# Reshaping a minibinder against a Hyphomicrobiaceae cyclase

We start with a 68-residue, three-helix minibinder lying across the strands of its target, a cyclase from Hyphomicrobiaceae.

Target sequence: MDDTLTAEIGQVGTQFDGLGHTGIGNKYYNGIDINEAFGPTGMKKLGIEHVKPFFTKGVLVDMVAFKGKPMDGGQEITVADMEGALKKQGLSAGSIGKGDVVMFHTGWVRYWIKDNKTYNGAAPGIGIEAARWLAKKGVVIVGSDTWPLEVVPNPNPKMVFPVHQIMLTQNGVFIHENAATERLAAEKVYEFAYIFNPLAVKGGTGSPGNALAAY

Starting design: NVEEAMREFARMMAQLSPPQAIETLKENLESLEDFREKFASKREDMEEVYRKFKKLLEELLEEYKRMQ

Here is the predicted structure of the unmutated complex.
């Protein structure tokens, strides 16, 4: 295990998603034409480099511990699942408050590097109701150990990335994808200092090392 | 752990010019106080994270100010 990866909750290629993050092609998450929001040097108007560095509370929601096994692609994390996982961890819905970061550990990282086709395909993750619940709590970042954060495919096949729309576009909640949550889960670190430093990559859409967990 | 996070934080600051590092450290010190008030003051483990990072940030800030 690399010392850099141990100190970071991001993986190589991890992105801190701002309002303009796409990850995939020319998608319209927020009513802004993605080609207008991005330029050859990264985000121009909605860039992550405009977010001030901060320390805040991070909360891990360990879905592997709650379910008893790693999650599969297409498995939704519901509000009831979050509350159940938090309770198993000795926490509650009240443990998540305004300004917090919430990170989901799904076990999807098990495919990282070993089977990147599967990793980049379907994914377990939160659904629309969980996204709204988190936004109402006033969280500033939601993330997971998956590439999309949200459940893929969505149970409603007419919806394409509705959680990104709710979080980024409608509520200004940033998304932390491809997070390295395995160490936090293994050590049962459920509340920690989340440290964000956007000045590590000027003009980029994100990079490894933009976020740290201290515990 | 906190020691690993502190080392990585210092490496991130070393990538910045002294004026950029100074600005970033000042903003982090403000946010660190909010973090203490909101969360860390209620838990000894997080209070220790606060104390260690406060010392680190203050030491780095002084070091970079000397470089100006």
């Amino acid at each position: 295990m690399d010392d850099t990866l141990t100190a970071e909750i991001g993986q190589v290629g991890t992105q801190f998603d701002g309002l303009g993050h796409t990850g995939i092609g020319n998608k319209y998450y927020n009513g802004i034409d993605i080609n207008e929001a991005f330029g050859p040097t990264g985000m121009k108007k909605l860039g992550i480099e405009h977010v001030k560095p901060f320390f805040t509370k991070g909360v891990l929601v360990d879905m592997v511990a709650f379910k008893g096994k790693p999650m599969d692609g297409g498995q939704e994390i519901t509000v009831a699942d979050m509350e159940g996982a938090l309770k198993k961890q000795g926490l509650s819905a009240g443990s998540i408050g305004k300004g917090d970061v919430v990170m989901f550990h799904t076990g999807w990282v098990r495919y990282w590097i070993k089977d990147n086709k599967t990793y980049n395909g379907a994914a377990p993750g939160i659904g629309i109701e969980a996204a709204r619940w988190l936004a109402k709590k006033g969280v500033v970042i939601v993330g997971s150990d998956t590439w999309p954060l949200e459940v893929v495919p969505n149970p409603n096949p007419k919806m394409v990335f509705p959680v990104h729309q709710i979080m980024l576009t409608q509520n200004g909640v940033f998304i932390h994808e491809n997070a390295a949550t395995e160490r936090l889960a293994a050590e049962k670190v459920y509340e920690f200092a989340y440290i964000f430093n956007p000045l590590a990559v000027k003009g980029g859409t994100g990079s490894p090392g933009n976020a740290l967990a201290a515990y | 752990n906190v020691e690993e996070a502190m080392r990585e934080f210092a490496r991130m600051m070393a990538q910045l010019s002294p004026p950029q590092a100074i600005e970033t450290l000042k903003e982090n010190l403000e946010s660190l106080e909010d973090f203490r008030e909101k969360f860390a003051s209620k838990r000894e483990d997080m209070e220790e994270v606060y104390r260690k990072f406060k010392k680190l940030l203050e030491e780095l800030l002084e070091e970079y100010k000397r470089m100006q």

The binder's first helix rests on target Ile195, Leu212 and Ala214. Its second crosses target Pro53 and Phe55, leading into a loop beside target Glu191, and its third reaches target Phe55, Phe192 and Tyr215.

Every structure and outcome here is a computed picture of the interface, with no laboratory measurement behind it. Each trial applies swaps to the best binder so far, which we call the incumbent.

## Trial 1: E4K + F53I

Predicted binding under E4K + F53I is severely impaired. In the incumbent, Glu4 forms a salt bridge with target Arg183, and Phe53 lies against target Phe55 and Ile195. Lysine reverses that charge, while isoleucine removes an aromatic ring. Either could hurt, but the variant cannot be placed reliably enough to tell.

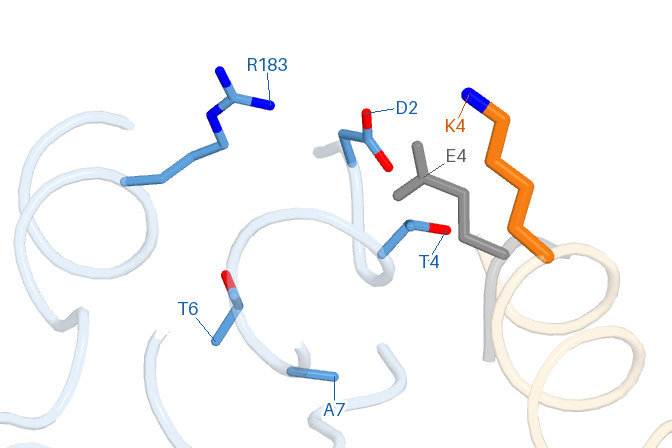
E4K near target Thr6 and Arg183, with the old side chain gray, the new one orange and target residues blue. Dashes in these pictures mark polar contacts in a single prediction; the text follows the consensus of the predictions, so the two can differ.

## Trial 2: M46Y + F53W

Modelled binding by M46Y + F53W trails far behind the incumbent's. The binder's flexible Met46 fits against target Phe192 and Tyr215. Both swaps bring larger rings onto the third helix, so crowding is plausible, though we have no trustworthy pose to inspect.

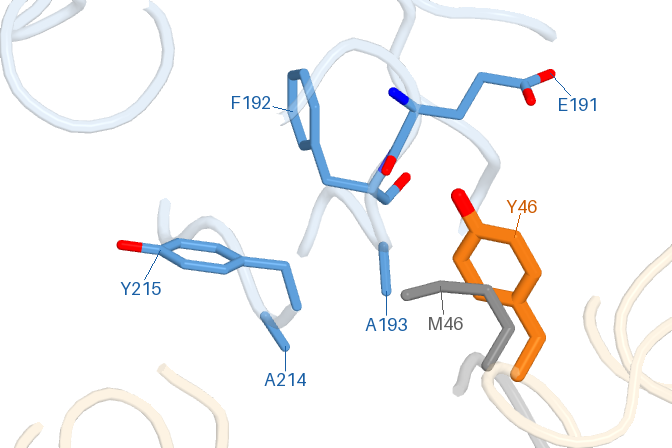
M46Y beside target Phe192 and Tyr215.

## Trial 3: A5I + L32F

We estimate that A5I + L32F greatly diminishes binding. Binder Ala5 touches target Ala214, and isoleucine extends to target Leu212 and Ala213 as well. Binder Phe32 meets target Phe55, as leucine does. Elsewhere, binder Val2 loses its backbone hydrogen bond to target Tyr215, and binder Val49 leaves target Ala214 and Tyr215. The added bulk may be prying the surfaces apart.

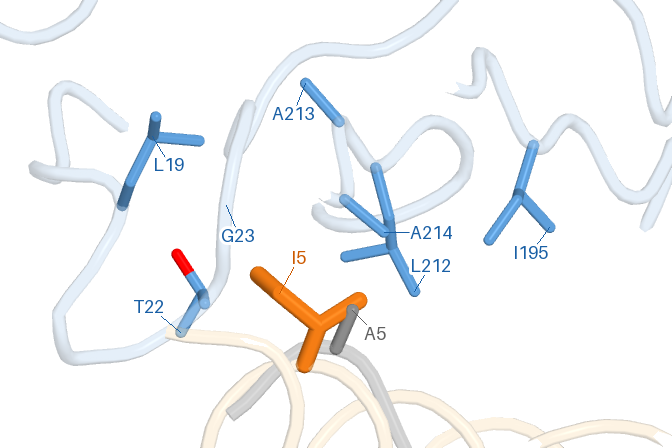
A5I among target Leu212, Ala213 and Ala214.

## Trial 4: F39W + F53I

In the prediction, F39W + F53I seems to hurt binding badly. Binder Phe39 rests against target Lys57 and Glu191, where tryptophan needs more room, and no dependable pose emerges. Every trial replacing binder Phe53 ends this way, which suggests that its ring matters, although it never changes alone.

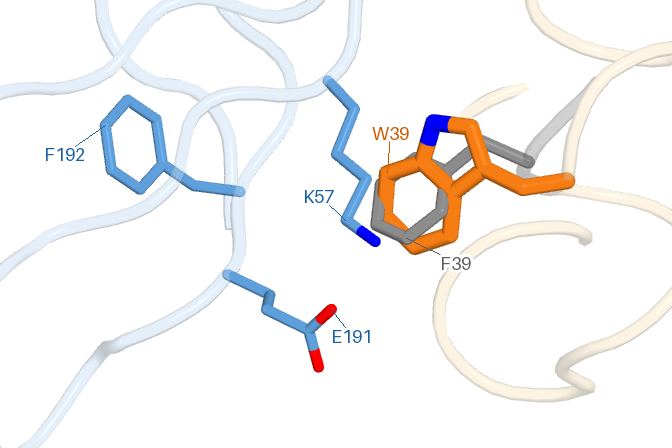
F39W beside target Lys57 and Glu191.

## Trial 5: E8L + N28F

Predicted binding under E8L + N28F is improved. Binder Glu8 sits near the target's own Glu8, and leucine removes that pairing of like charges while still touching target Leu212. Binder Asn28 contacts only target Phe55, whereas phenylalanine spreads across target Pro53, Phe55, Ile195 and Asn197, a largely hydrophobic patch.

Binder Ser31 also gains a hydrogen bond to the backbone of target Pro53, while binder Met12 leaves target Leu212. Both swaps make chemical sense, and we cannot divide the credit. Together they give us a new incumbent.

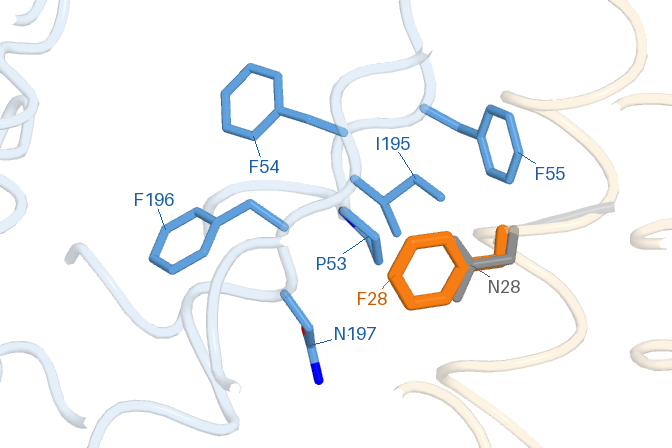
N28F among target Pro53, Phe55, Ile195 and Asn197.

## Trial 6: F9Y + E30L

Computed binding by F9Y + E30L falls far short of the incumbent's. Binder Phe9 rests on target Ile195, and tyrosine adds target Asn197 and Leu212. Binder Glu30 grazes target Lys52, while leucine finds no lasting partner. Binder Ser31 moves its hydrogen bond from the backbone of target Pro53 to that of Phe55. Burying a hydroxyl may be costly, but the contacts hardly explain so large a drop.

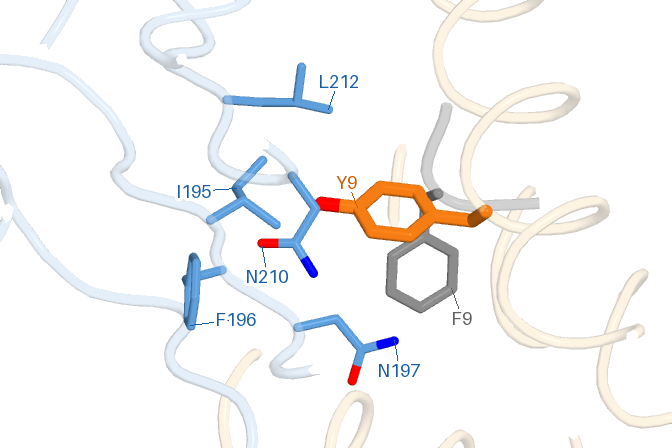
F9Y near target Ile195, Asn197 and Leu212, with the old binder laid onto the new pose.

## Trial 7: F9L + L16M

We estimate that F9L + L16M diminishes binding. Where binder Phe9 presses on target Ile195, leucine only brushes Ile195 and Leu212. Binder Met16 skims target Asn197, just as Leu16 does. The lost ring is therefore the likelier cause.

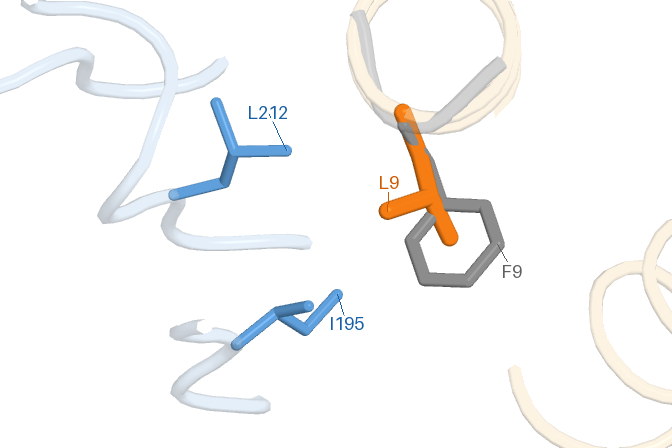
F9L beside target Ile195 and Leu212.

## Trial 8: A5I + R43A

Computationally, A5I + R43A seems to hurt binding. Binder Ile5 reaches target Ala7 and Leu212 and keeps Ala214, but lacks alanine's contact and backbone hydrogen bond with target Thr6. Removing binder Arg43 erases the salt bridge to target Glu191. Either loss could outweigh the new packing.

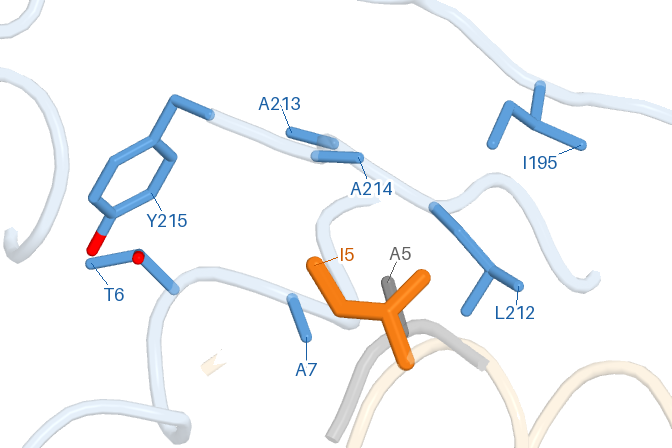
A5I among target Thr6, Ala7, Leu212 and Ala214.

## Trial 9: E4A + F28R

Predicted binding under E4A + F28R is sharply impaired. Binder Ala4 gives up glutamate's contact with target Thr6 and merely grazes Ala7. Binder Arg28 hydrogen-bonds to target Asn197 and the backbone of Phe196, but abandons target Pro53 and Ile195, and the binder shifts. Those polar bonds apparently make a poor substitute for hydrophobic cover.

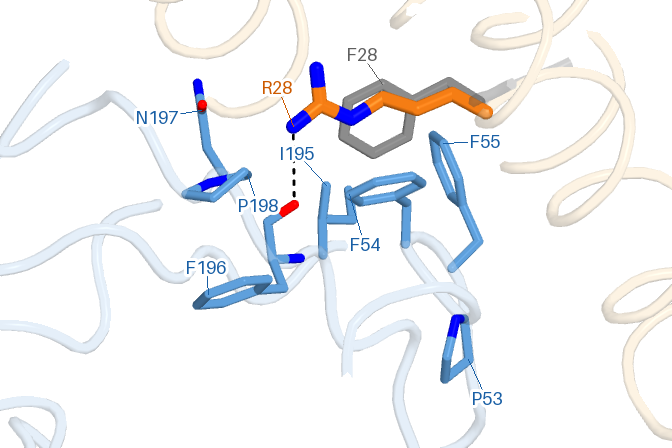
F28R among target Phe55, Ile195, Phe196 and Asn197.

## Trial 10: A5K + F28A

Modelled binding by A5K + F28A trails the incumbent's. Binder Lys5 trades alanine's hold on target Thr6 for a salt bridge with target Glu8 and a hydrogen bond to the backbone of Ala213. Binder Ala28 keeps only target Pro53 of the patch that phenylalanine covers. Again the binder shifts, suggesting that the ring helps set its position.

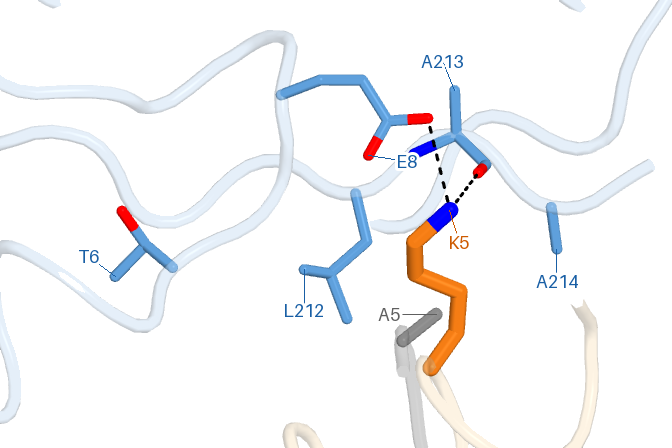
A5K near target Glu8, Leu212, Ala213 and Ala214.

## Trial 11: L32F + F35L

We estimate that L32F + F35L drastically diminishes binding. In the incumbent, Leu32 touches target Phe55, and Phe35 spans target Phe55, Thr56 and Ala193. The swaps effectively move the ring one helical turn, and no credible pose results. Since composition is unchanged, the ring's location probably matters.

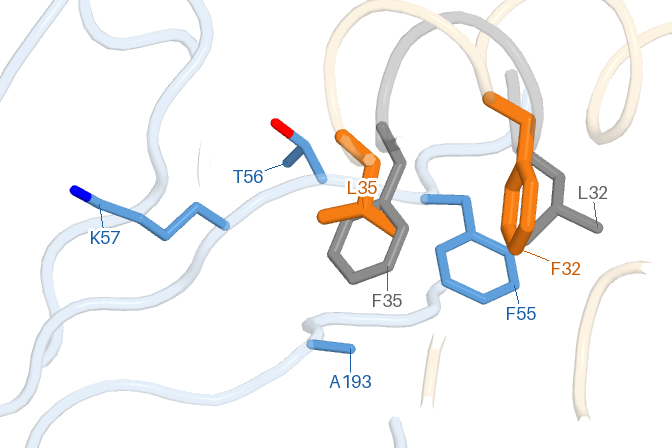
L32F + F35L near target Phe55, Thr56 and Ala193.

## Trial 12: F39V + R43K

In the prediction, F39V + R43K seems to hurt binding. Binder Val39 loses phenylalanine's contact with target Lys57, presumably because it is too short. Binder Lys43 keeps the positive charge, yet here only brushes target Glu191, arginine's salt-bridge partner. Both holds on this edge loosen together.

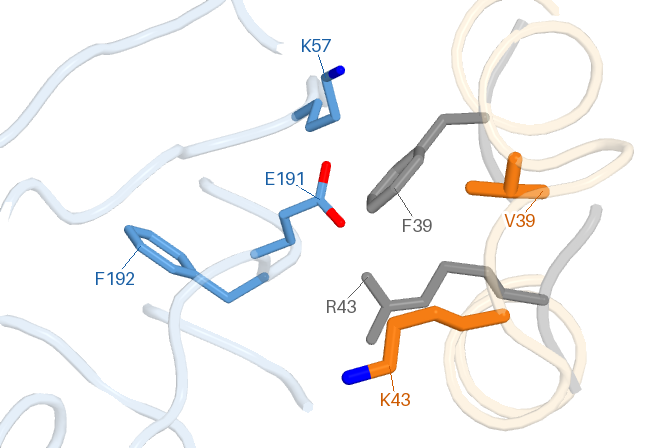
F39V + R43K beside target Lys57 and Glu191.

## Trial 13: F35P + M46L

Predicted binding under F35P + M46L is heavily impaired. Proline removes binder Phe35's ring and tends to break helices. Leucine puts a branched chain where binder Met46 meets target Phe192 and Tyr215. Proline is the natural suspect, but the pose is too uncertain to confirm it.

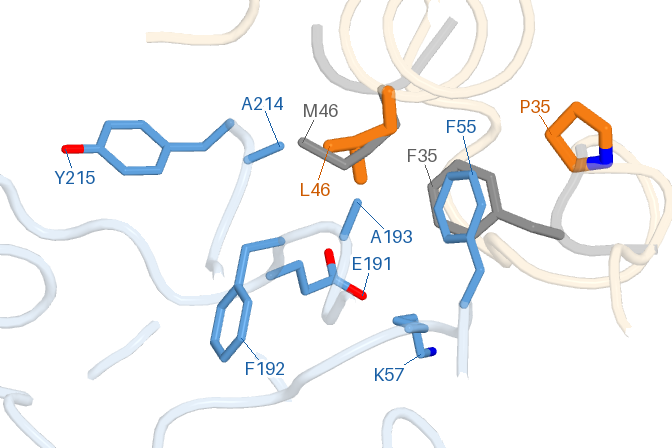
F35P + M46L near target Phe55, Phe192, Ala193 and Tyr215.

## Trial 14: E4Q + F35A

Computed binding by E4Q + F35A lags far behind the incumbent's. Binder Gln4 lets go of target Thr6. Binder Ala35 loses target Ala193 and scarcely reaches Phe55 and Thr56. The binder shifts, and its Met46 leaves target Tyr215. Alanine suits helices, so missing packing is a likelier explanation than a broken helix.

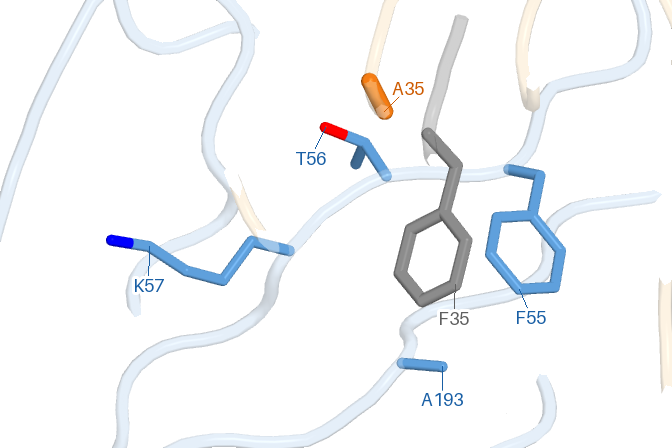
F35A beside target Phe55, Thr56 and Ala193.

## Trial 15: F35Q + R43K

We estimate that F35Q + R43K greatly diminishes binding. Binder Gln35 retains target Thr56 but loses Phe55 and Ala193, and binder Phe39 comes off target Lys57. This time binder Lys43 does keep the salt bridge to target Glu191, which points toward the missing ring at position 35 as the main cost.

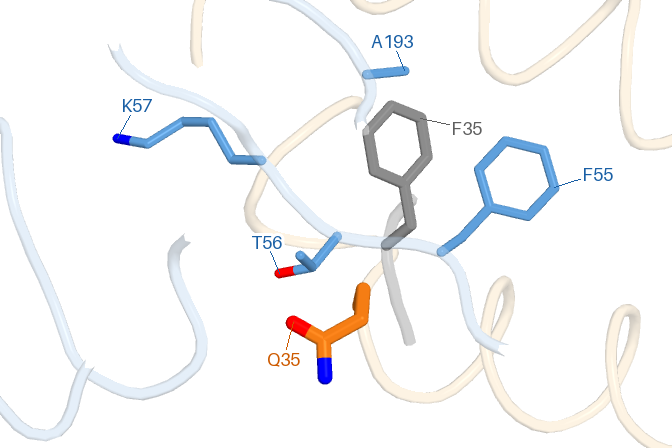
F35Q beside target Phe55, Thr56 and Ala193.

## Trial 16: N1H + S31A

In the prediction, N1H + S31A seems to help binding. Binder Asn1 makes a backbone hydrogen bond to target Thr6. Histidine instead hydrogen-bonds to target Arg183 and Glu187 and leans on Tyr215, fitting roles for a ring that can both donate and accept hydrogen bonds.

Binder Ala31 gives up serine's hydrogen bond to target Pro53 but stays against Phe55, and may steady the helix. Binder Val49 loses contact with target Tyr215. The gain belongs to the pair, and both swaps enter the incumbent.

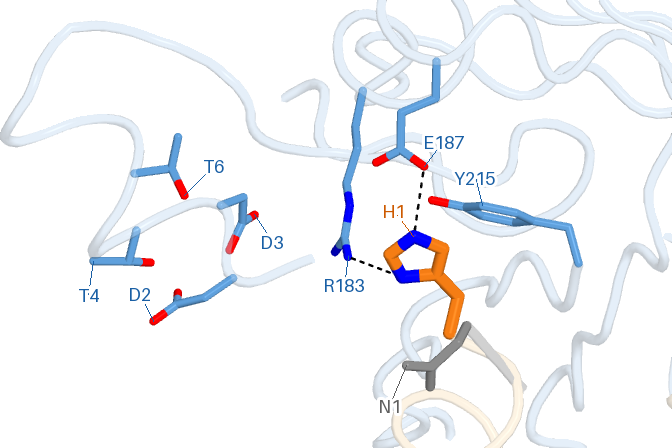
N1H among target Arg183, Glu187 and Tyr215.

## What the target asks of a binder

Our best design overall carries N1H + E8L + N28F + S31A. It has a confidently modelled interface and is predicted to bind far better than the start.

Final design: HVEEAMRLFARMMAQLSPPQAIETLKEFLEALEDFREKFASKREDMEEVYRKFKKLLEELLEEYKRMQ

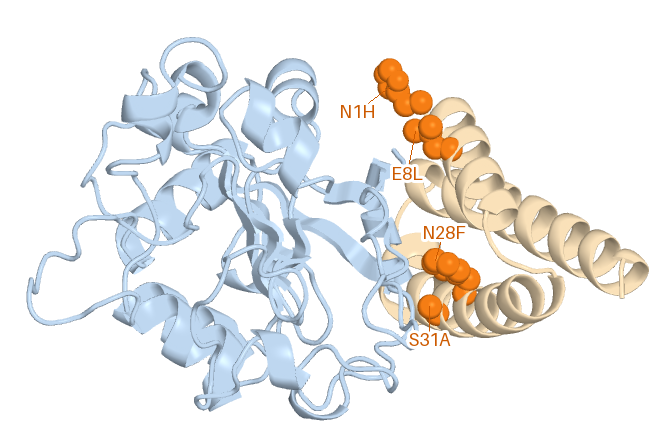
The whole final complex, with the target pale blue, the binder pale orange and side chains that differ from the start as orange spheres.

Because swaps always come in pairs, our lessons about single positions are inferences. The predictions favor hydrophobic cover around target Phe55 and Ile195, supplied by binder Phe9, Phe28, Phe35 and Phe53, with Ala31 and Leu32 alongside. They favor a small residue at binder position 5 against target Ala214, an uncharged leucine at position 8 near target Glu8 and Leu212, and flexible Met46 against target Phe192 and Tyr215.

At the edges, they favor binder His1 bonding to target Arg183 and Glu187, binder Glu4 pairing with target Arg183, and binder Phe39 and Arg43 holding target Lys57 and Glu191.

They argue against replacing the central phenylalanines, whether with smaller, larger or more polar side chains, and against extra bulk at binder positions 5, 32 and 46. On this surface, new contacts are not expected to help much when they come at the expense of the existing fit.